# Refining a minibinder against F420H(2):quinone oxidoreductase

The starting design was a 93-residue helical minibinder that laid its third helix across the target, F420H(2):quinone oxidoreductase from Stenotrophomonas, with support from its first helix. All structures and outcomes described here were computed, and none was measured.

Target sequence: MLRAVAYRSVAVPGIDAPRLERIVHGAQRFNRMAGVTGAMLFDGARFLQYIEGPEDGIEGAIGRIRSSSDHERLHMLGDSVIETRRFPSWDMSCLMQPNTVLDRLFVAPWGSMDRSLDPAGNPVGGLLLLRRLID

Starting design: SREREEARRFFASVIERFSKVIKRKNLDEIRDFVEEIREEYRELLRENPEARKQFAMMLFFIWQFVKHKLGGQDEEGMARLKELIDSVMKEVQ

Computed backbone of the complex, before any changes:
Amino acid sequence: MLRAVAYRSVAVPGIDAPRLERIVHGAQRFNRMAGVTGAMLFDGARFLQYIEGPEDGIEGAIGRIRSSSDHERLHMLGDSVIETRRFPSWDMSCLMQPNTVLDRLFVAPWGSMDRSLDPAGNPVGGLLLLRRLID
Amino acid sequence: SREREEARRFFASVIERFSKVIKRKNLDEIRDFVEEIREEYRELLRENPEARKQFAMMLFFIWQFVKHKLGGQDEEGMARLKELIDSVMKEVQ
């Protein structure tokens, strides 16, 4: 019984490496203790984050995310029950990407995260795109 | 602003090139890449504070990704890369 959540947000003005370090290390520490795994993308100004784990771990992570002063304009992209983890080995995989890549992910479908559509037949789901970037 | 646009173009160029380098999973190549970017963009980094902030954040993310992707394979190579990244990051502060 796992839950997955994806969201986007805008880093506060003046974001820099020390602040980013605290954000990432804090998330990794929480995720490790809460049984949460996932990934974060950053384009120099905006975040996309996907997290997965047990219900209580995800609830705690969302609480931290909503109360954080490190970003603003938080927007949930998807929230669903999933059967298996997509990033089981990563307390938080982190990757920088161009803004055009995040633009594509922001408009991708995230509603059915336990299943991603194949590019050959249907629009590619956000989770499949994210998996391809991190793999 | 002009500074921010230059920094954005720098970021996009470096991230695209890094995505090719990381696929080879070779620590020496990643280390060479960091040195190459520092030298190639020396003037931009000297003159553009936004580019310096972007490069520092890139270095942090490069380390995070490499640690997750290549951690546990070559402890000596990882330590050498960490030392380089820390040194370059201090330079661009």

On binder helix 3, M57, F60 and F61 covered a largely hydrophobic surface between a target helix bearing L20 and V24 and strands bearing F42 and C94 to M96. Farther along, binder H68 and K69 reached target W90 and I134, respectively. From helix 1, binder F11 and I15 leaned against target M96.

Each candidate carried mutations in the binder and was compared with the reference, the best design up to that point.

## 1. M57W

Binder M57, which lay among target I15, D16, A17, L20 and F42, became tryptophan. Predicted affinity was far lower, and methionine stayed. The indole kept those neighbours, reached target G44 and M96, and hydrogen-bonded to the backbone of target I15. These contacts did not explain the loss, although the rigid ring may have been too bulky to sit comfortably.

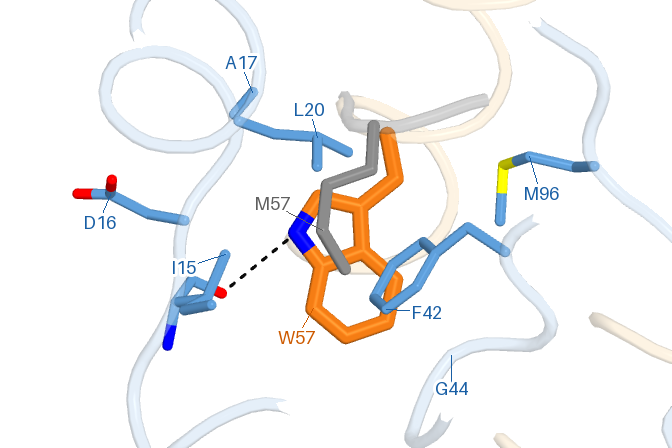
M57W, with the old side chain in gray, the new in orange, and target residues including I15, L20, F42 and M96 in blue. The close-ups each come from a single predicted structure, whose polar contacts are dashed; some don't hold up in repeat predictions, and the text doesn't count them.

## 2. M58F/F65L

This candidate changed two helix 3 residues: M58, which touched target M96, and F65, which rested on target L95. It ranked worse than the reference and was dropped. Leucine still met target L95, but the new phenylalanine only grazed M96, and binder M57 lost touch with target I15. Looser packing was a plausible cause, though neither mutation could be singled out.

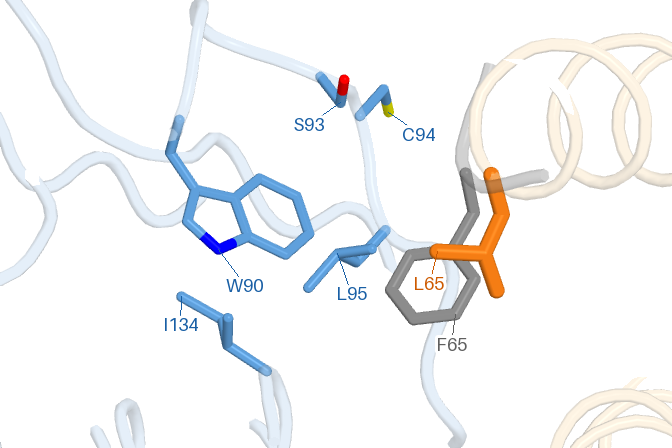
F65L beside target W90, S93, L95 and I134.

## 3. I15F

On binder helix 1, I15 sat against target M96, Q97 and P98. With phenylalanine there, the candidate scored far below the reference, so isoleucine was kept. The ring touched the same residues, leaving no clear explanation in the contacts. Perhaps a compact aliphatic side chain fitted the end of this target strand better than a broad aromatic one.

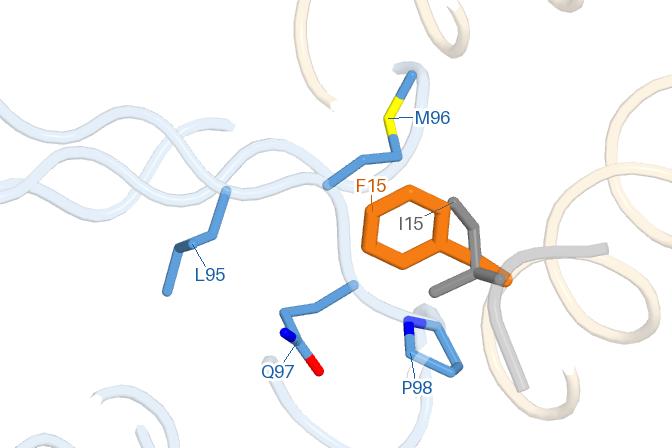
I15F beside target L95, M96, Q97 and P98.

## 4. F11R/K69H

Binder F11, against target D43 and M96, became arginine, while binder K69, hydrogen-bonded to the backbone of target I134, became histidine. Predicted binding was improved, and this candidate became the reference.

R11 lay against target G44 and hydrogen-bonded to its backbone. H69 nestled against target W90 and I134 and bonded to S93. Elsewhere, binder I15 reached target D43, binder S19 met target P98, and the backbone of binder H68 bonded to target W90. Arginine can donate hydrogen bonds to exposed loop carbonyls, and histidine combines ring packing with polar bonding, so either mutation could have helped.

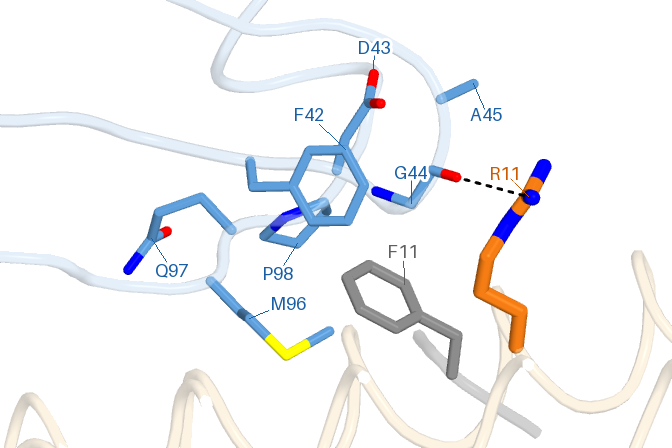
F11R near target D43, G44 and M96.

## 5. F60Y/F61P

Tyrosine replaced binder F60, which covered target L20, E21 and V24, and proline replaced binder F61, which contacted target L20, F42, C94, L95 and M96. The pair ranked far worse and was discarded. Y60 lost target L20, P61 lost target F42 and L95, and hydrogen bonds to target Q28 and W90 disappeared. Proline lacks a backbone amide hydrogen and may have disturbed helix 3, although its effect was not isolated.

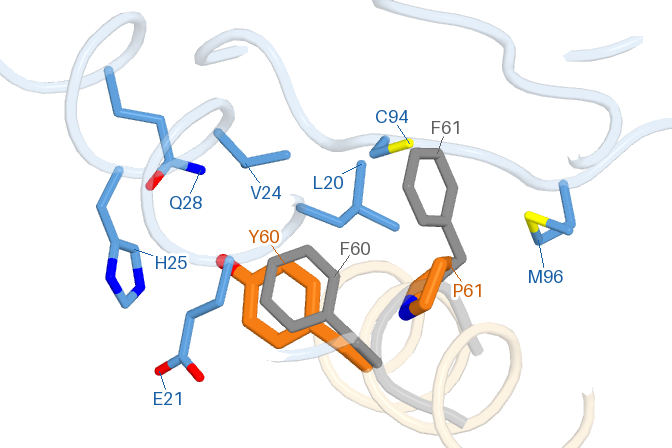
F60Y/F61P with target L20, E21, V24, C94 and M96.

## 6. K53Y/F65Q

Binder K53, next to target D16, became tyrosine, and binder F65, on target L95, became glutamine. Predicted binding was sharply reduced, and the reference stood. The binder could not be placed with confidence, so its new contacts were unknown. Removing a positive charge beside an aspartate, or a hydrophobic partner for a leucine, might each have contributed.

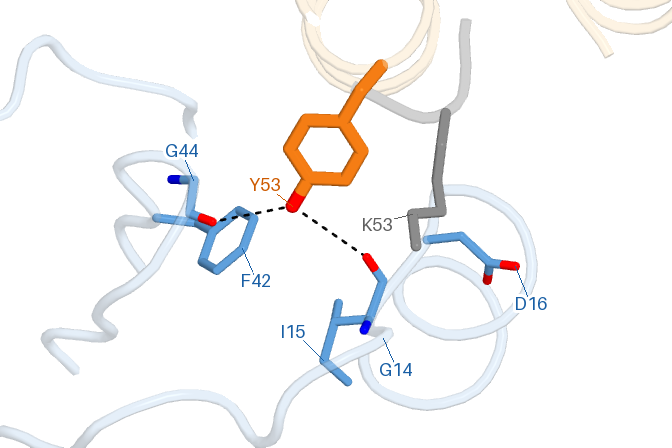
K53Y with target G14, I15 and D16.

## 7. S19A

Binder S19, which touched target P98, was trimmed to alanine. Predicted binding was essentially unchanged, and the reference kept serine. Alanine met P98 as well, suggesting that this contact did not depend on the hydroxyl group.

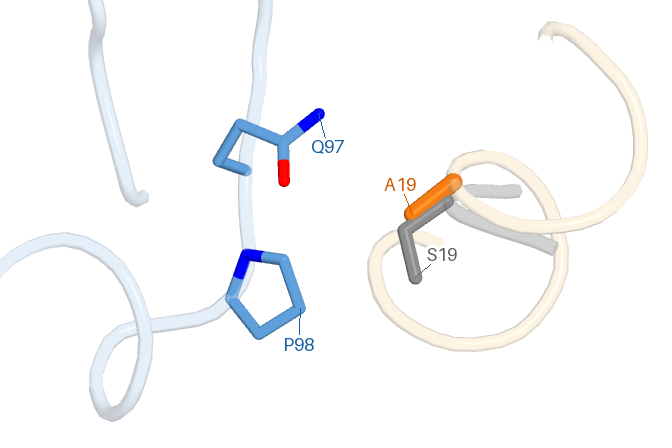
S19A beside target Q97 and P98.

## 8. F61Y

This mutation added a hydroxyl to binder F61, the ring seated among target L20, F42, C94, L95 and M96. The candidate scored far below the reference and was set aside. Tyrosine retained only L95 and M96, and the contacts of binder helix 1 were rearranged. Burying a hydroxyl without a bonding partner is costly, which probably kept the ring from settling into this hydrophobic site.

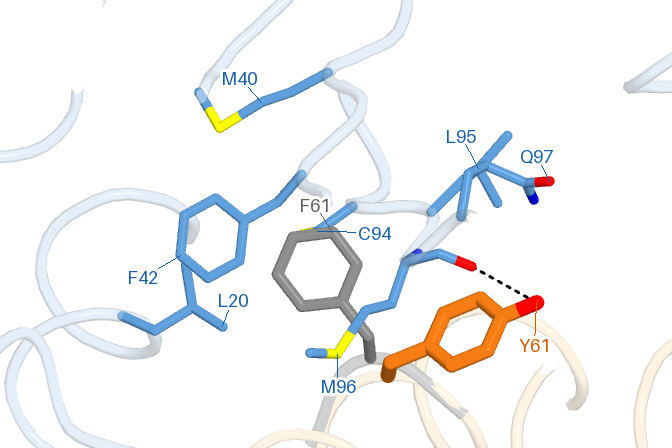
F61Y with target L20, M40, F42, C94, L95 and M96.

## 9. H68Q

Glutamine replaced binder H68, which leaned on target W90, bonded to it through its own backbone, and also hydrogen-bonded to the backbone of target M92. Predicted affinity was higher, and H68Q joined F11R/K69H in the reference.

Q68 preserved those interactions, touched target S93 and added a hydrogen bond to the backbone of target C94. Binder F18 and I62 also reached target M96. A glutamine amide can both donate and accept hydrogen bonds, which likely suited the exposed backbone along this strand.

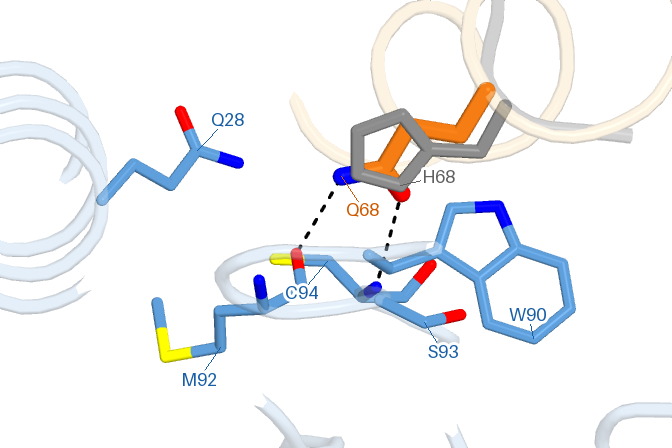
H68Q beside target W90, M92, S93 and C94.

## 10. K53Y/I62V

Binder K53, beside target D16, again became tyrosine, while binder I62, on target M96, was shortened to valine. The candidate ranked far worse, and neither mutation was kept. Neither new residue held a stable contact with the target, and binder helix 1 lost interactions, including the bond from R11 to target G44. Both candidates containing K53Y had fared poorly, casting suspicion on it without isolating it.

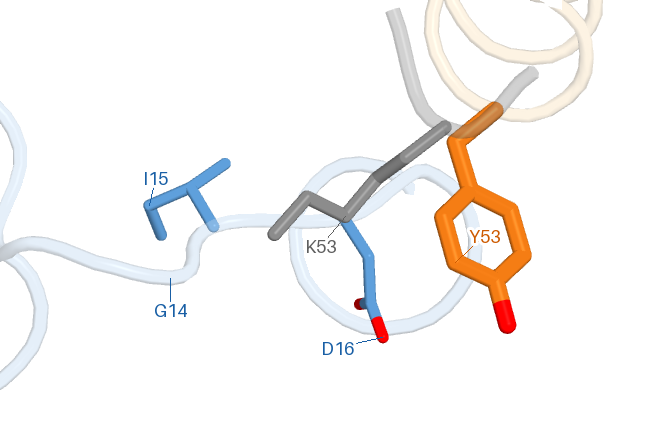
K53Y near the target loop of G14, I15 and D16.

## 11. M57V/H69K

Valine replaced binder M57 in its site among target I15, D16, A17, L20 and F42. Binder H69, which touched target W90 and bonded to S93, reverted to lysine. Predicted affinity was lower, so the reference held. V57 no longer reached target I15, K69 traded the bond to target S93 for one to the I134 backbone, and binder Q68 lost its backbone bond to target W90. Changes at either end of the interface could have been responsible.

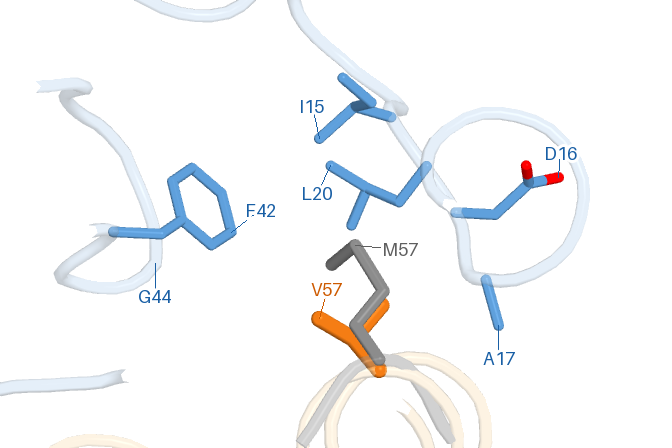
M57V with target I15, D16, A17, L20 and F42.

## 12. M57V/F61M

Here M57V was paired with methionine at binder position 61. Both old residues had contacted target L20 and F42, with F61 also reaching target V24 and C94 to M96. The candidate scored below the reference and was dropped. V57 touched only target D16 and A17, M61 lost target V24 and L95, and binder Q68 exchanged its earlier hydrogen bonds for one to target S93. Together, the smaller side chains probably underfilled the hydrophobic centre.

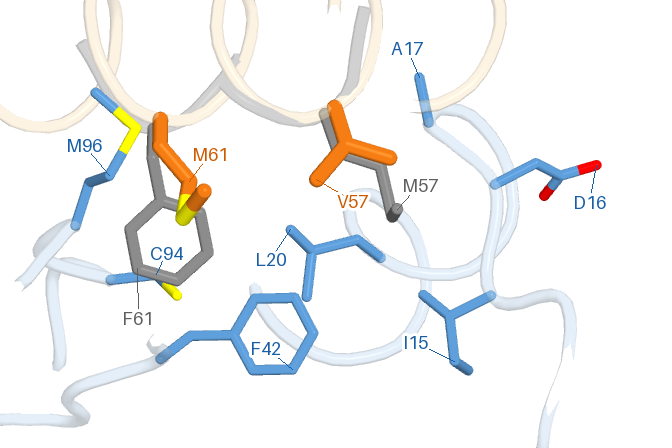
M57V/F61M with target D16, A17, L20, F42, C94 and M96.

## 13. R11E/I62M

Binder R11, bonded to the backbone of target G44, became glutamate, and binder I62, against target M96, became methionine. The candidate ranked about level with the reference, which was retained. E11 merely brushed target D43, G44 and M96, and M62 made no lasting contact, while binder F18 gained target L95. Tolerance of this charge reversal suggested that the arginine bond was dispensable, unless other changes compensated for it.

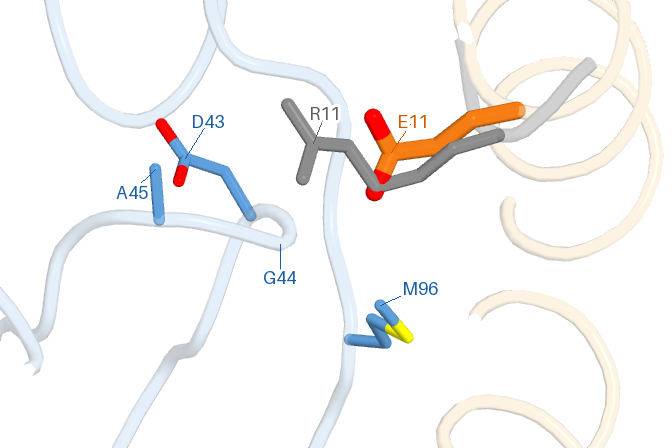
R11E near target D43, G44, A45 and M96.

## 14. F61M/Q68N

Methionine again replaced binder F61 in the site around target L20, F42 and L95. Asparagine replaced binder Q68, which bonded to target W90, M92 and C94. Predicted binding was reduced, and the pair was not carried forward. M61 again lacked target V24 and L95, while N68 only touched target S93. Being one methylene shorter, asparagine probably could not reach the strand backbone, though either mutation might have caused the decline.

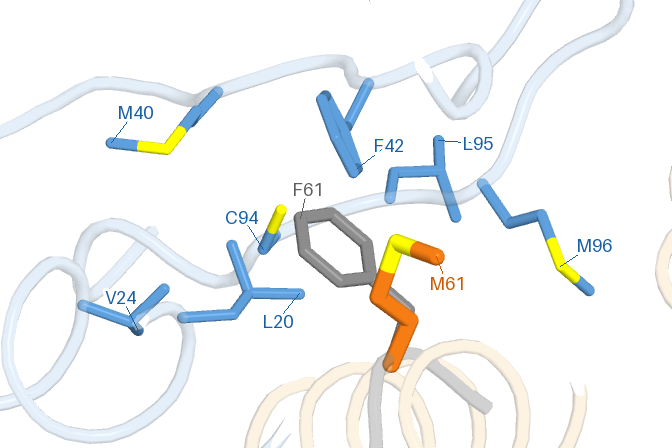
F61M with target L20, V24, F42, C94, L95 and M96.

## 15. R11F/F61Y

Binder R11, at target G44, reverted to phenylalanine, and binder F61, spanning the target surface from L20 and V24 to F42 and M96, became tyrosine. Predicted affinity was far lower, leaving the reference in place. The binder shifted on the target, with F11 against target D43, G44 and M96, and Y61 again holding only target L95 and M96. Since F61Y alone had produced a similarly large drop, it was the likelier cause.

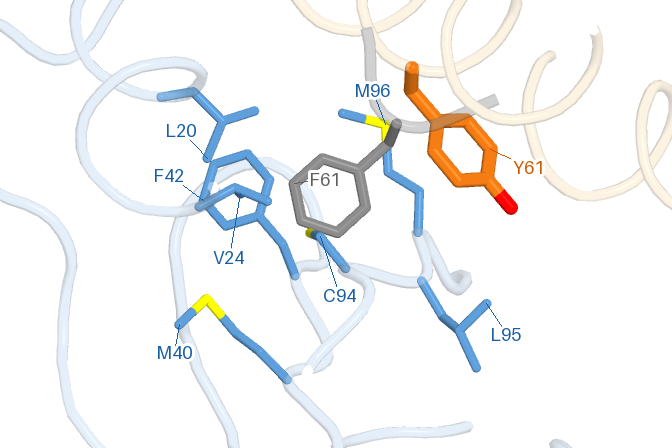
F61Y with target L20, V24, F42, L95 and M96.

## 16. K25R/M57I

Binder K25, a loop residue bonded to the backbone of target D135, became arginine. Binder M57, among target I15, D16, A17, L20 and F42, became isoleucine. The candidate scored above the reference and replaced it.

R25 bonded to the backbones of target L133 and I134. I57 gave up target I15 but gained M96, which binder F18 and I62 no longer touched. Arginine may have suited the free carbonyls at the end of the target helix, and isoleucine may have filled its site without crowding, but their contributions were not separated.

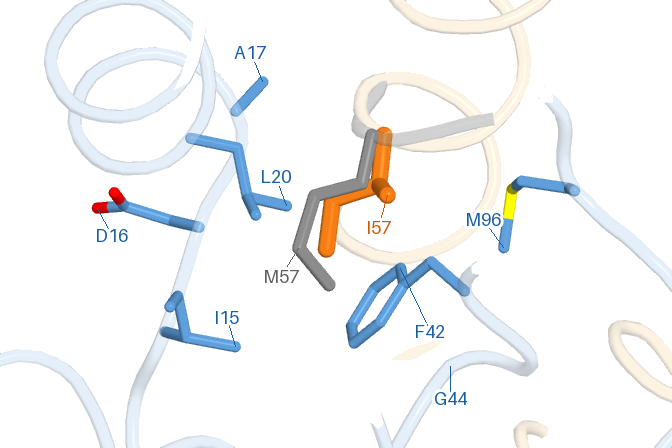
M57I with target D16, A17, L20, F42 and M96.

## The final design and what the target favors

The best design carried F11R/K25R/M57I/H68Q/K69H. It ranked far better than the start, and its interface was predicted with confidence.

Final design: SREREEARRFRASVIERFSKVIKRRNLDEIRDFVEEIREEYRELLRENPEARKQFAIMLFFIWQFVKQHLGGQDEEGMARLKELIDSVMKEVQ

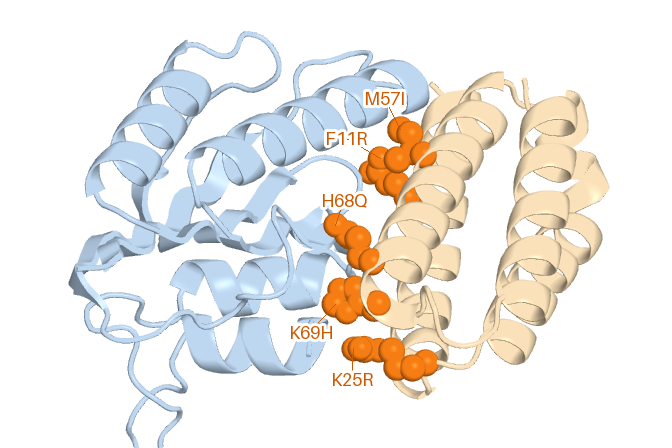
The final complex, with the target in pale blue, the binder in pale orange, and side chains that differ from the start as orange spheres.

The predictions favored a hydrophobic centre on binder helix 3, facing target L20, F42 and C94 to M96. Binder position 61 did best with phenylalanine, as every candidate that replaced it ranked worse. Position 57 suited a medium-sized aliphatic residue, methionine or isoleucine. Binder I15, M58, F60 and F65 completed the packing, with K53 beside target D16.

Around that centre, the predictions favored polar side chains able to reach the target backbone. Glutamine at binder position 68 had the clearest support. H69, R25 and R11 came from paired mutations, and positions 11 and 19 appeared tolerant.

The clearest choices to avoid were tryptophan at binder position 57, phenylalanine at 15 and tyrosine at 61, each of which alone greatly lowered predicted affinity. Proline at 61, valine at 57, tyrosine at 53 and asparagine at 68 were also disfavored, though tested only in combination.